Designing a nanobody against a regulator of ribonuclease activity B domain

The target, a regulator of ribonuclease activity B domain-containing protein from Gammaproteobacteria: MTLPNDENGSVLAEMQAAGIDLSQPIIVEFFQLFEQQENANALAQHLTDSEMDVKVNVHPDQTPNVWDVDCQIEMIPSYDNIIAMEETFEQLARKFDGYNDGWGVHYA

The starting nanobody: QVQLQESGGGLVQPGGSLRLSCAASGSISRIDAVGWYRQAPGKQREPVAISVSEDVLLYAEPVKGRFTISRDNAQNKVYLQMNSLKPEDTAVYYCWLLNLRDGDESWGQGTQVTVSS

Predicted complex (target, then binder):
Amino acid sequence: MTLPNDENGSVLAEMQAAGIDLSQPIIVEFFQLFEQQENANALAQHLTDSEMDVKVNVHPDQTPNVWDVDCQIEMIPSYDNIIAMEETFEQLARKFDGYNDGWGVHYA
Amino acid sequence: QVQLQESGGGLVQPGGSLRLSCAASGSISRIDAVGWYRQAPGKQREPVAISVSEDVLLYAEPVKGRFTISRDNAQNKVYLQMNSLKPEDTAVYYCWLLNLRDGDESWGQGTQVTVSS
């Protein structure tokens, strides 16, 4: 199936062109931004308290008064999986007044 | 709004197995997140297993390797296979669906699982 011609599809096409096998699990990182540190910590604690297969890190952003929550998941990075996971984190972040800031990958 | 109905709970000895089933009243989209939460007496409800897609499956550490979530979107069902059950798994188990377009959550009524020596 050809990749959609949007931002996520373009990133996946670049990964394919770089030789990454999109049919295998890789570490994908999803980024959430918060304008209150306590809300970032609340999302991170929610995910950590559940002990789910998500590695979570909270840190200040370069922009003053902004905090990042970085969520790492080992997953097959199909377009549909990326969309579903990104939207899931967006809905979770909204419950703590945060918002989605995209995703990236860690190359092995 | 989707209605969810769990079944398959019961009383079982440690080391035993149960299979929970959840029937949805409407279509489960392939992109909806579905899963199982549990609540033990005196504790907060916690996620147990979540299927973000058919091949992105997340498990709580205490159940990893023992529980398996699966979904059958064609039949609008979600399952939880629970093996090697321990007393600490005793809880009410709730089926859960997150509609990713609007963030609406749907919850089942819960099914009791009791693991007793």

The site spans the target's helix beginning at D80 and its loop from E51 to V54. The nanobody's CDR2 covers target M52, M75, A84 and M85, while its Y59 and E61 form backbone hydrogen bonds with the loop. Numbering runs sequentially along each chain and follows no antibody scheme.

All structures and binding changes here are computed, and none is confirmed by measurement. Each round edits the reference, the best nanobody so far, and only improvements carry forward.

Q: Is V52->T/D55->E/L58->M predicted to enhance affinity, reduce it or leave it alone?

A: To reduce it greatly. In the reference, V52 rests against target A84 and M85, while binder D55 and L58 only graze the surface. The variant has no reliable pose, and no single edit can be blamed.

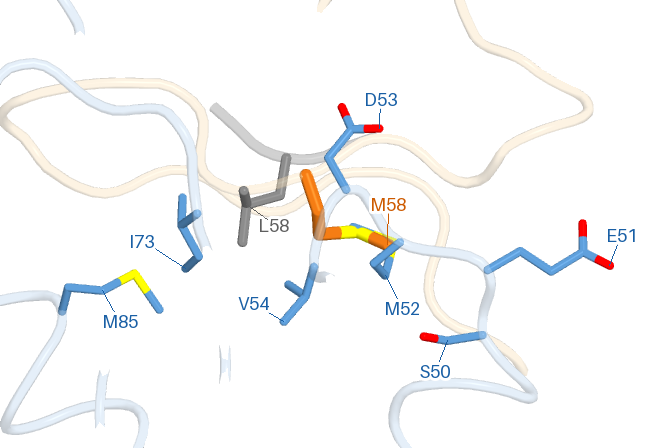
L58->M on the reference pose near target M52, I73 and M85, with the old side chain gray, the new orange and target residues blue. Here and below, any dashes link polar atoms that lie close in one sampled model; only those that persist from model to model count as bonds in the text.

Q: True or false: I50->M/L98->N binds less tightly than the reference in the prediction.

A: True. Beforehand, I50 lies against target M52 and binder L98 skims target Q91. The variant cannot be placed with confidence, so the cause stays open.

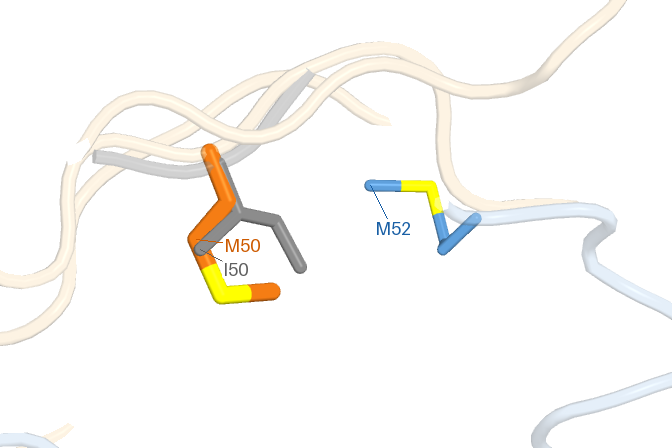
I50->M on the reference pose, beside target M52.

Q: How does A33->P/L98->I/G103->R rate for predicted binding?

A: Highly beneficial, and it becomes the reference. Three positions that hardly reached the target now engage its helix: P33 meets A84, I98 meets E87, T88 and Q91, and R103 forms a salt bridge with E87 and a backbone hydrogen bond with Q91. Broader coverage of the helix probably explains the joint gain.

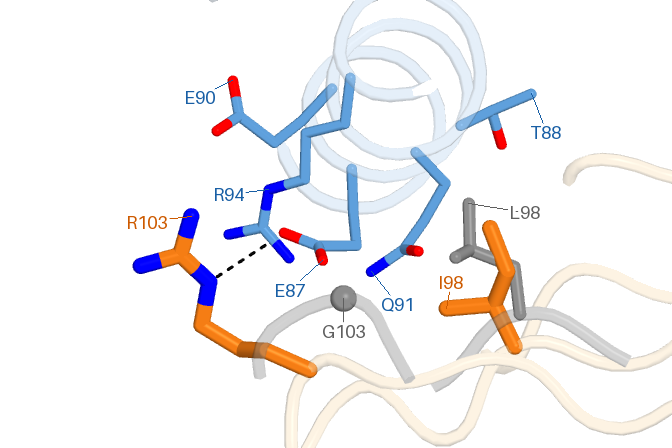
G103->R and L98->I near target E87, T88 and Q91, with the old binder laid onto the new pose.

Q: Does D55->R/D104->W class as affinity-enhancing, affinity-reducing or neutral?

A: Strongly affinity-reducing, by prediction. Binder D55 and D104 only brush target N81 and Q91, respectively, and the variant finds no dependable pose. Such marginal contacts do not explain the loss.

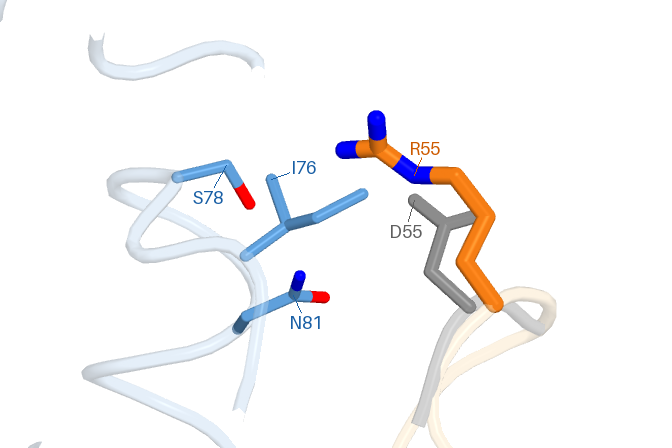
D55->R on the reference pose, near target I76, S78 and N81.

Q: True or false: L100->N loosens predicted binding.

A: False; modelled binding tightens, and the edit is kept. Leucine lay against target A84 and E87. Asparagine retains the E87 contact and hydrogen-bonds to the target's I83 backbone, suggesting that a polar amide suits this spot. Binder R103 also gains a salt bridge to target E90.

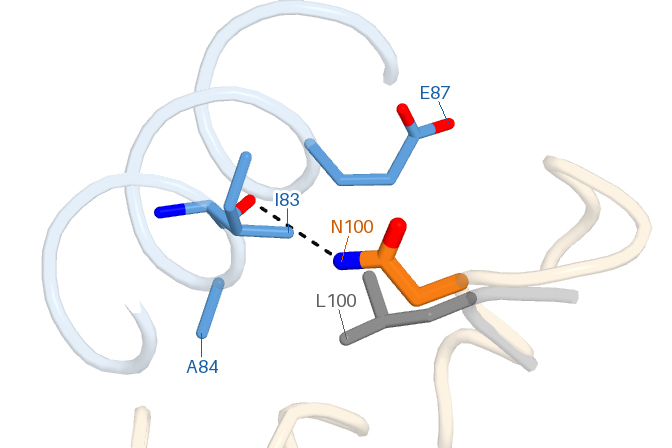
L100->N beside target I83, A84 and E87.

Q: How would you rate L58->N?

A: Very harmful to predicted binding. Leucine touches target I73 in the reference, and with asparagine no convincing pose emerges. This lone edit suggests that the contact needs a hydrophobic partner.

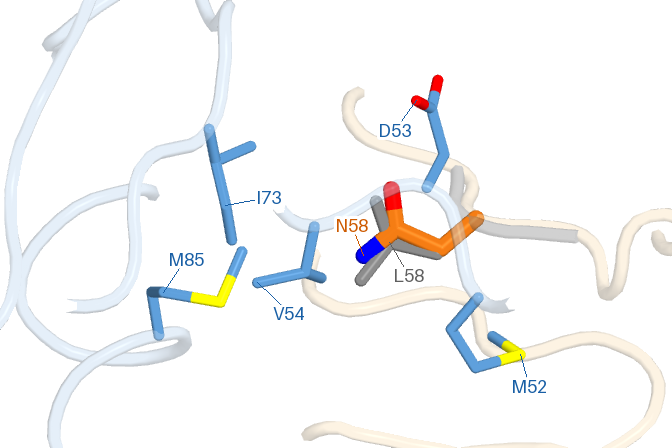
L58->N on the reference pose, near target V54, I73 and M85.

Q: Would you classify R103->Q as enhancing, reducing or neutral?

A: It reduces computed affinity. Glutamine still lies against target E87 and makes backbone hydrogen bonds, but the salt bridges to E87 and E90 vanish. Binder N100 also loses its bond to target I83. Either loss may contribute.

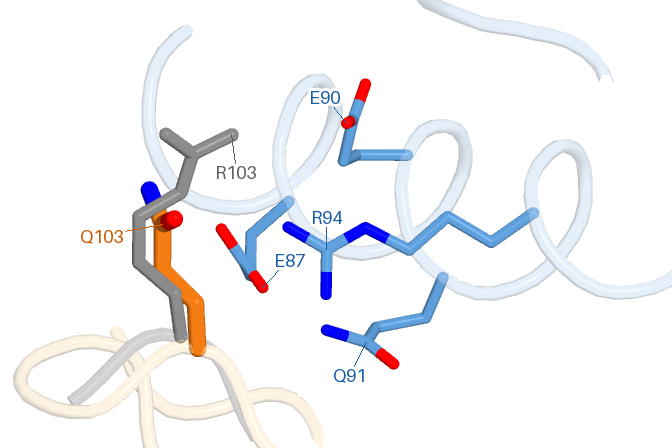
R103->Q among target E87, E90, Q91 and R94.

Q: True or false: S53->V/L58->V/N100->L is expected to bind less tightly than the reference.

A: True, by a wide margin, and its pose is uncertain. The edits remove the groups that hydrogen-bond to target N81 and I83 and shorten the side chain facing I73. Leucine at 100 is already known to fare worse, but each edit's share is unclear.

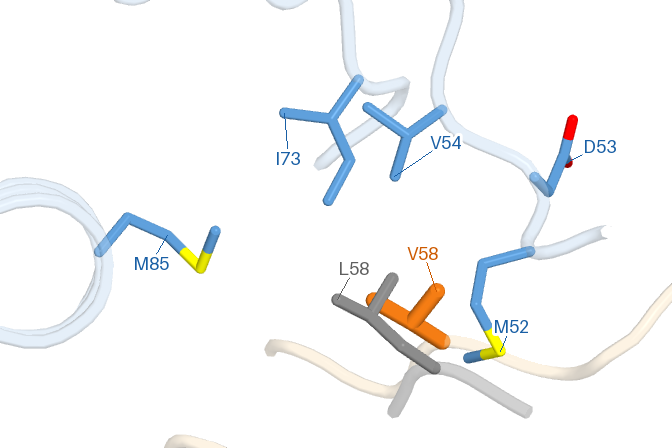
L58->V near target V54, I73 and M85.

Q: How does R30->I rate as a modification?

A: Predicted binding suffers badly. Arginine lies against target D80 and pairs with its charge, whereas isoleucine scarcely reaches it. That salt bridge appears to be an important anchor.

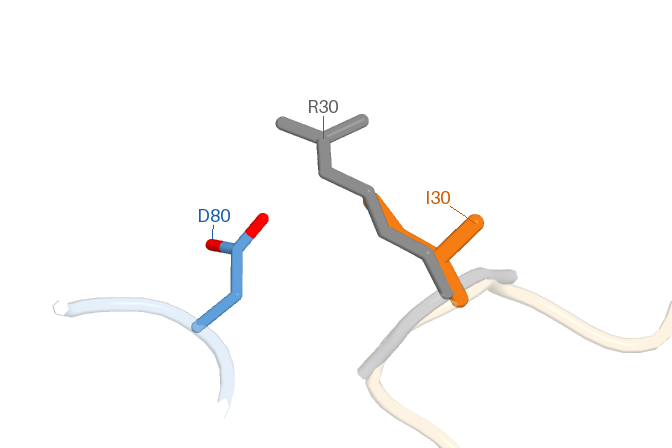
R30->I beside target D80.

Q: Does S53->D raise, lower or preserve modelled affinity?

A: It lowers it sharply, leaving no trustworthy pose. Serine hydrogen-bonds to target N81. Aspartate would bring a negative charge near target D80, so repulsion is a plausible cause.

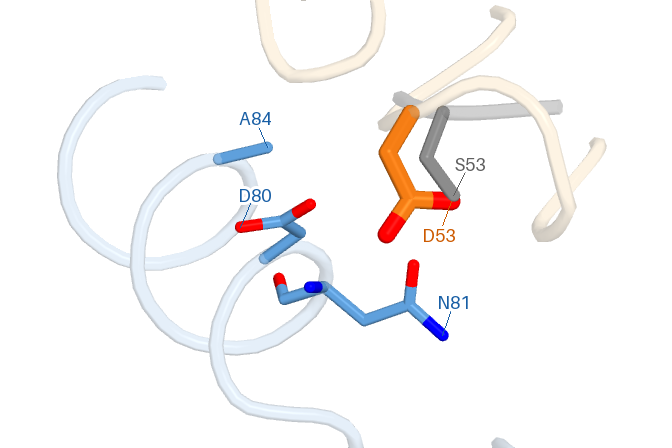
S53->D on the reference pose, near target D80, N81 and A84.

Q: True or false: P33->N/I50->L/L58->K weakens computed binding.

A: True, and severely. The three original residues make nonpolar contacts with target A84, M52 and I73, respectively. Burying lysine's charge could be costly, but the variant has no reliable pose and the edits cannot be separated.

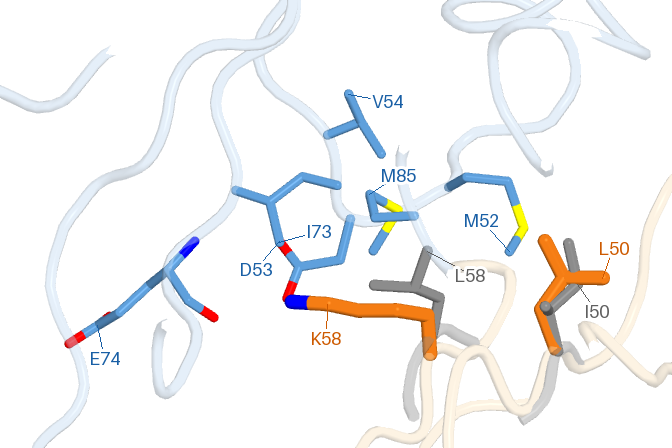
L58->K and I50->L on the reference pose, near target M52, I73 and M85.

Q: What rating does V52->L earn?

A: Harmful, the prediction says. Leucine keeps valine's contacts with target A84 and M85, and binder W96 and I98 now reach target T88, but binder L58 leaves target I73. The longer side chain may nudge CDR2 out of place.

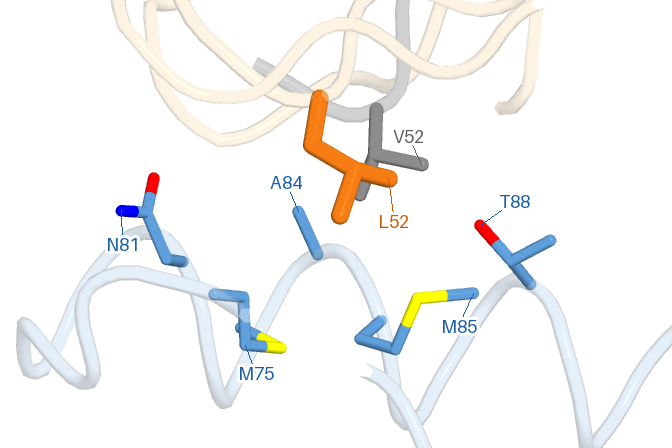
V52->L near target M75, A84 and M85.

Q: Is V52->P/S53->T affinity-enhancing, affinity-reducing or neutral?

A: Affinity-enhancing in the prediction, and both edits join the reference. Proline keeps the contacts with target A84 and M85. Threonine preserves the hydrogen bond to target N81 and adds packing there. Binder P33 also reaches target T88, and framework Y37 hydrogen-bonds to target H46. Together the edits may seat the nanobody better.

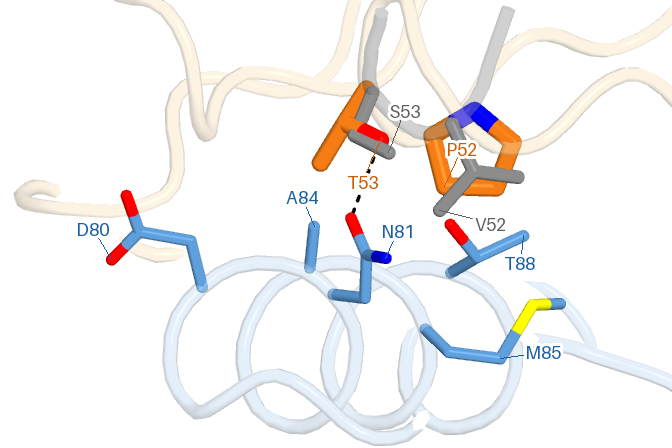
V52->P/S53->T near target N81, A84 and M85.

Q: True or false: P52->Y/I98->L holds the target less tightly in the model.

A: True, much less tightly. Tyrosine meets target M85 and T88 but loses A84, and leucine keeps target Q91 but loses E87. Binder I31 and P33 also lose helix contacts, perhaps because the large ring pries CDR1 away, though neither edit is tested alone.

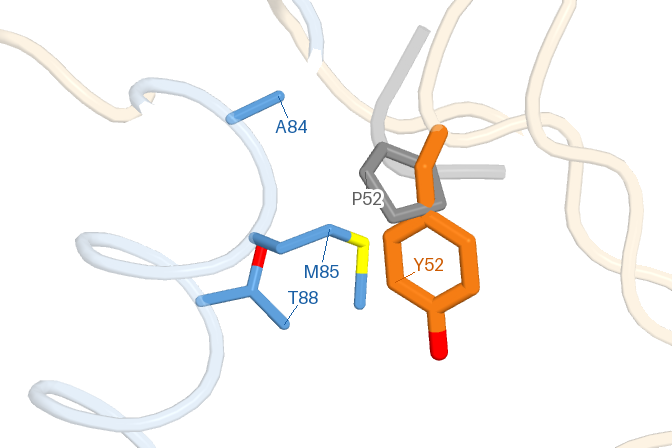
P52->Y beside target A84, M85 and T88.

Q: How should R103->I be rated?

A: Harmful to expected binding. Isoleucine lies against target E87, E90 and R94 but cannot form arginine's salt bridges, and binder Y37 loses its hydrogen bond to target H46. Nonpolar bulk seems a poor substitute on this charged patch.

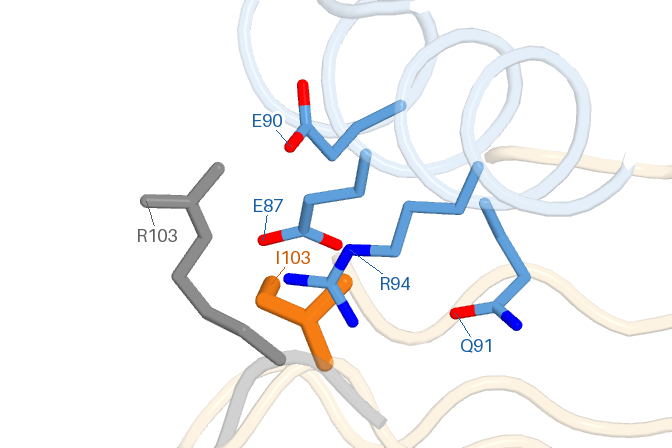
R103->I among target E87, E90, Q91 and R94.

Q: Is P33->L/D55->L/Y59->T enhancing, reducing or neutral for predicted affinity?

A: Heavily reducing, with no dependable pose. In the reference, P33 fits against target A84 and T88, binder D55 grazes target N81, and binder Y59 pairs backbones with target D53. Threonine could in principle keep that bond, and the cause is unresolved.

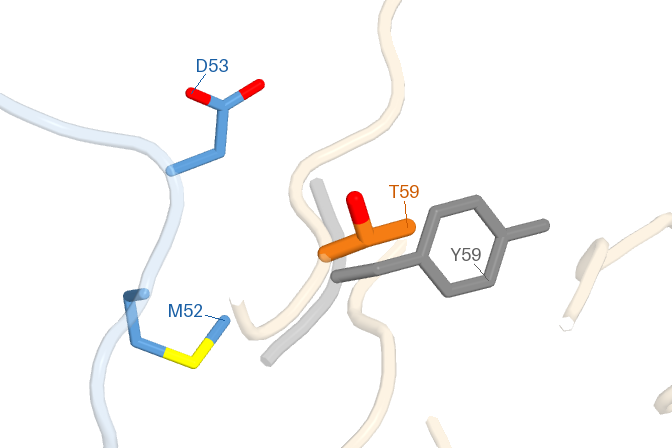
Y59->T beside target M52 and D53.

Q: True or false: N100->G/R103->G/E105->D binds less tightly, as modelled.

A: False; predicted binding is roughly equal, so the reference stays. The glycines give up the hydrogen bond to target I83 and the salt bridges to E87 and E90. However, D105 keeps the salt bridge to target K95 and adds a hydrogen bond to Q91, while binder D104 pairs with target R94. These gains may offset the losses.

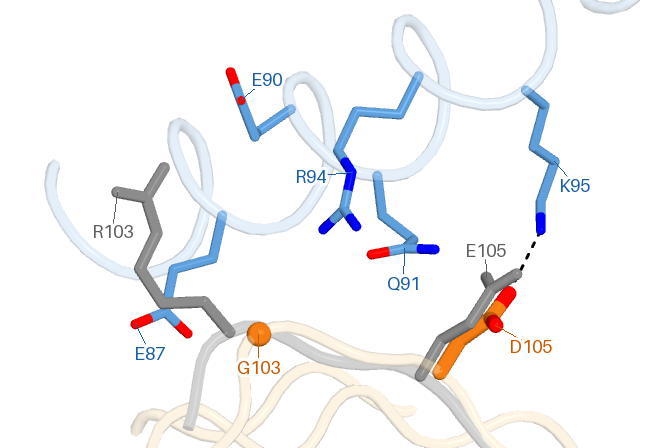
R103->G and E105->D near target E87, Q91, R94 and K95.

Q: How does R30->H/N100->D rate?

A: Harmful to computed binding. Histidine trades the salt bridge with target D80 for a hydrogen bond and packing. Aspartate makes no stable contact, plausibly because it cannot donate a hydrogen bond to target I83 and is repelled by E87. Either edit could be responsible.

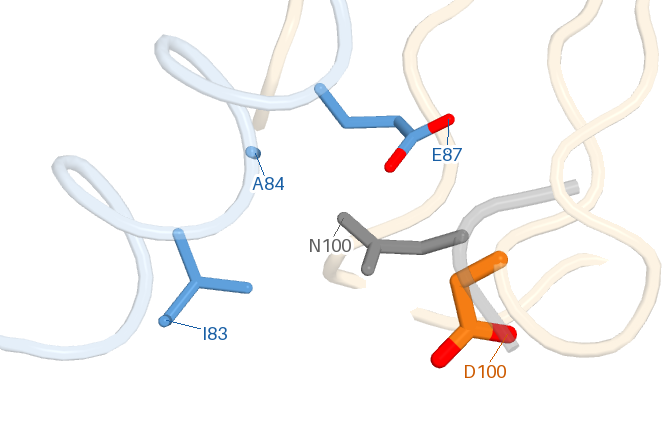
N100->D near target I83, A84 and E87.

The best design carries A33->P/V52->P/S53->T/L98->I/L100->N/G103->R and is predicted to bind far better than the start: QVQLQESGGGLVQPGGSLRLSCAASGSISRIDPVGWYRQAPGKQREPVAISPTEDVLLYAEPVKGRFTISRDNAQNKVYLQMNSLKPEDTAVYYCWLINNRDRDESWGQGTQVTVSS

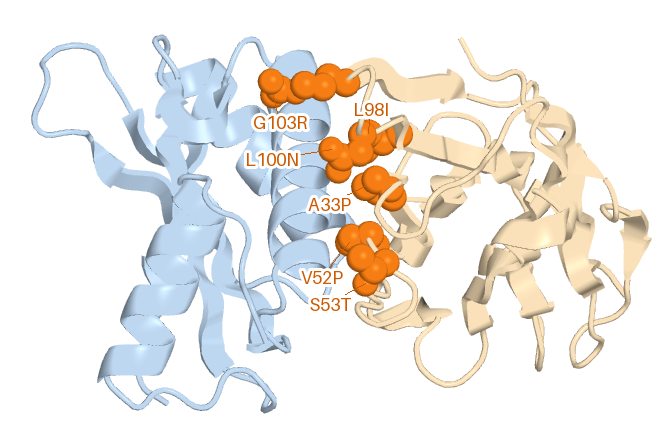
The final complex, with the target pale blue, the binder pale orange and side chains that differ from the start as orange spheres.

The predictions favor a snug nonpolar centre. Binder P33 and P52 sit against target A84, M85 and T88, binder I50, V56 and L58 cover target M52, M75 and I73, and binder I98 lies along target E87 and Q91.

Around that centre, they favor matched polar partners: arginine at 30 for target D80, a small hydroxyl side chain at 53 for target N81, and asparagine at 100 for the target's I83 backbone. Binder Y59 and E61 hold the loop through their backbones. Binder R103 pairs with target E87 and E90, and binder E105 with target K95, although another CDR3 arrangement, with glycines at 100 and 103, does about as well.

The predictions disfavor losing the positive charge at 30, enlarging 52, placing an acid at 53, making 58 polar, or removing the salt bridges at 103 without supplying others.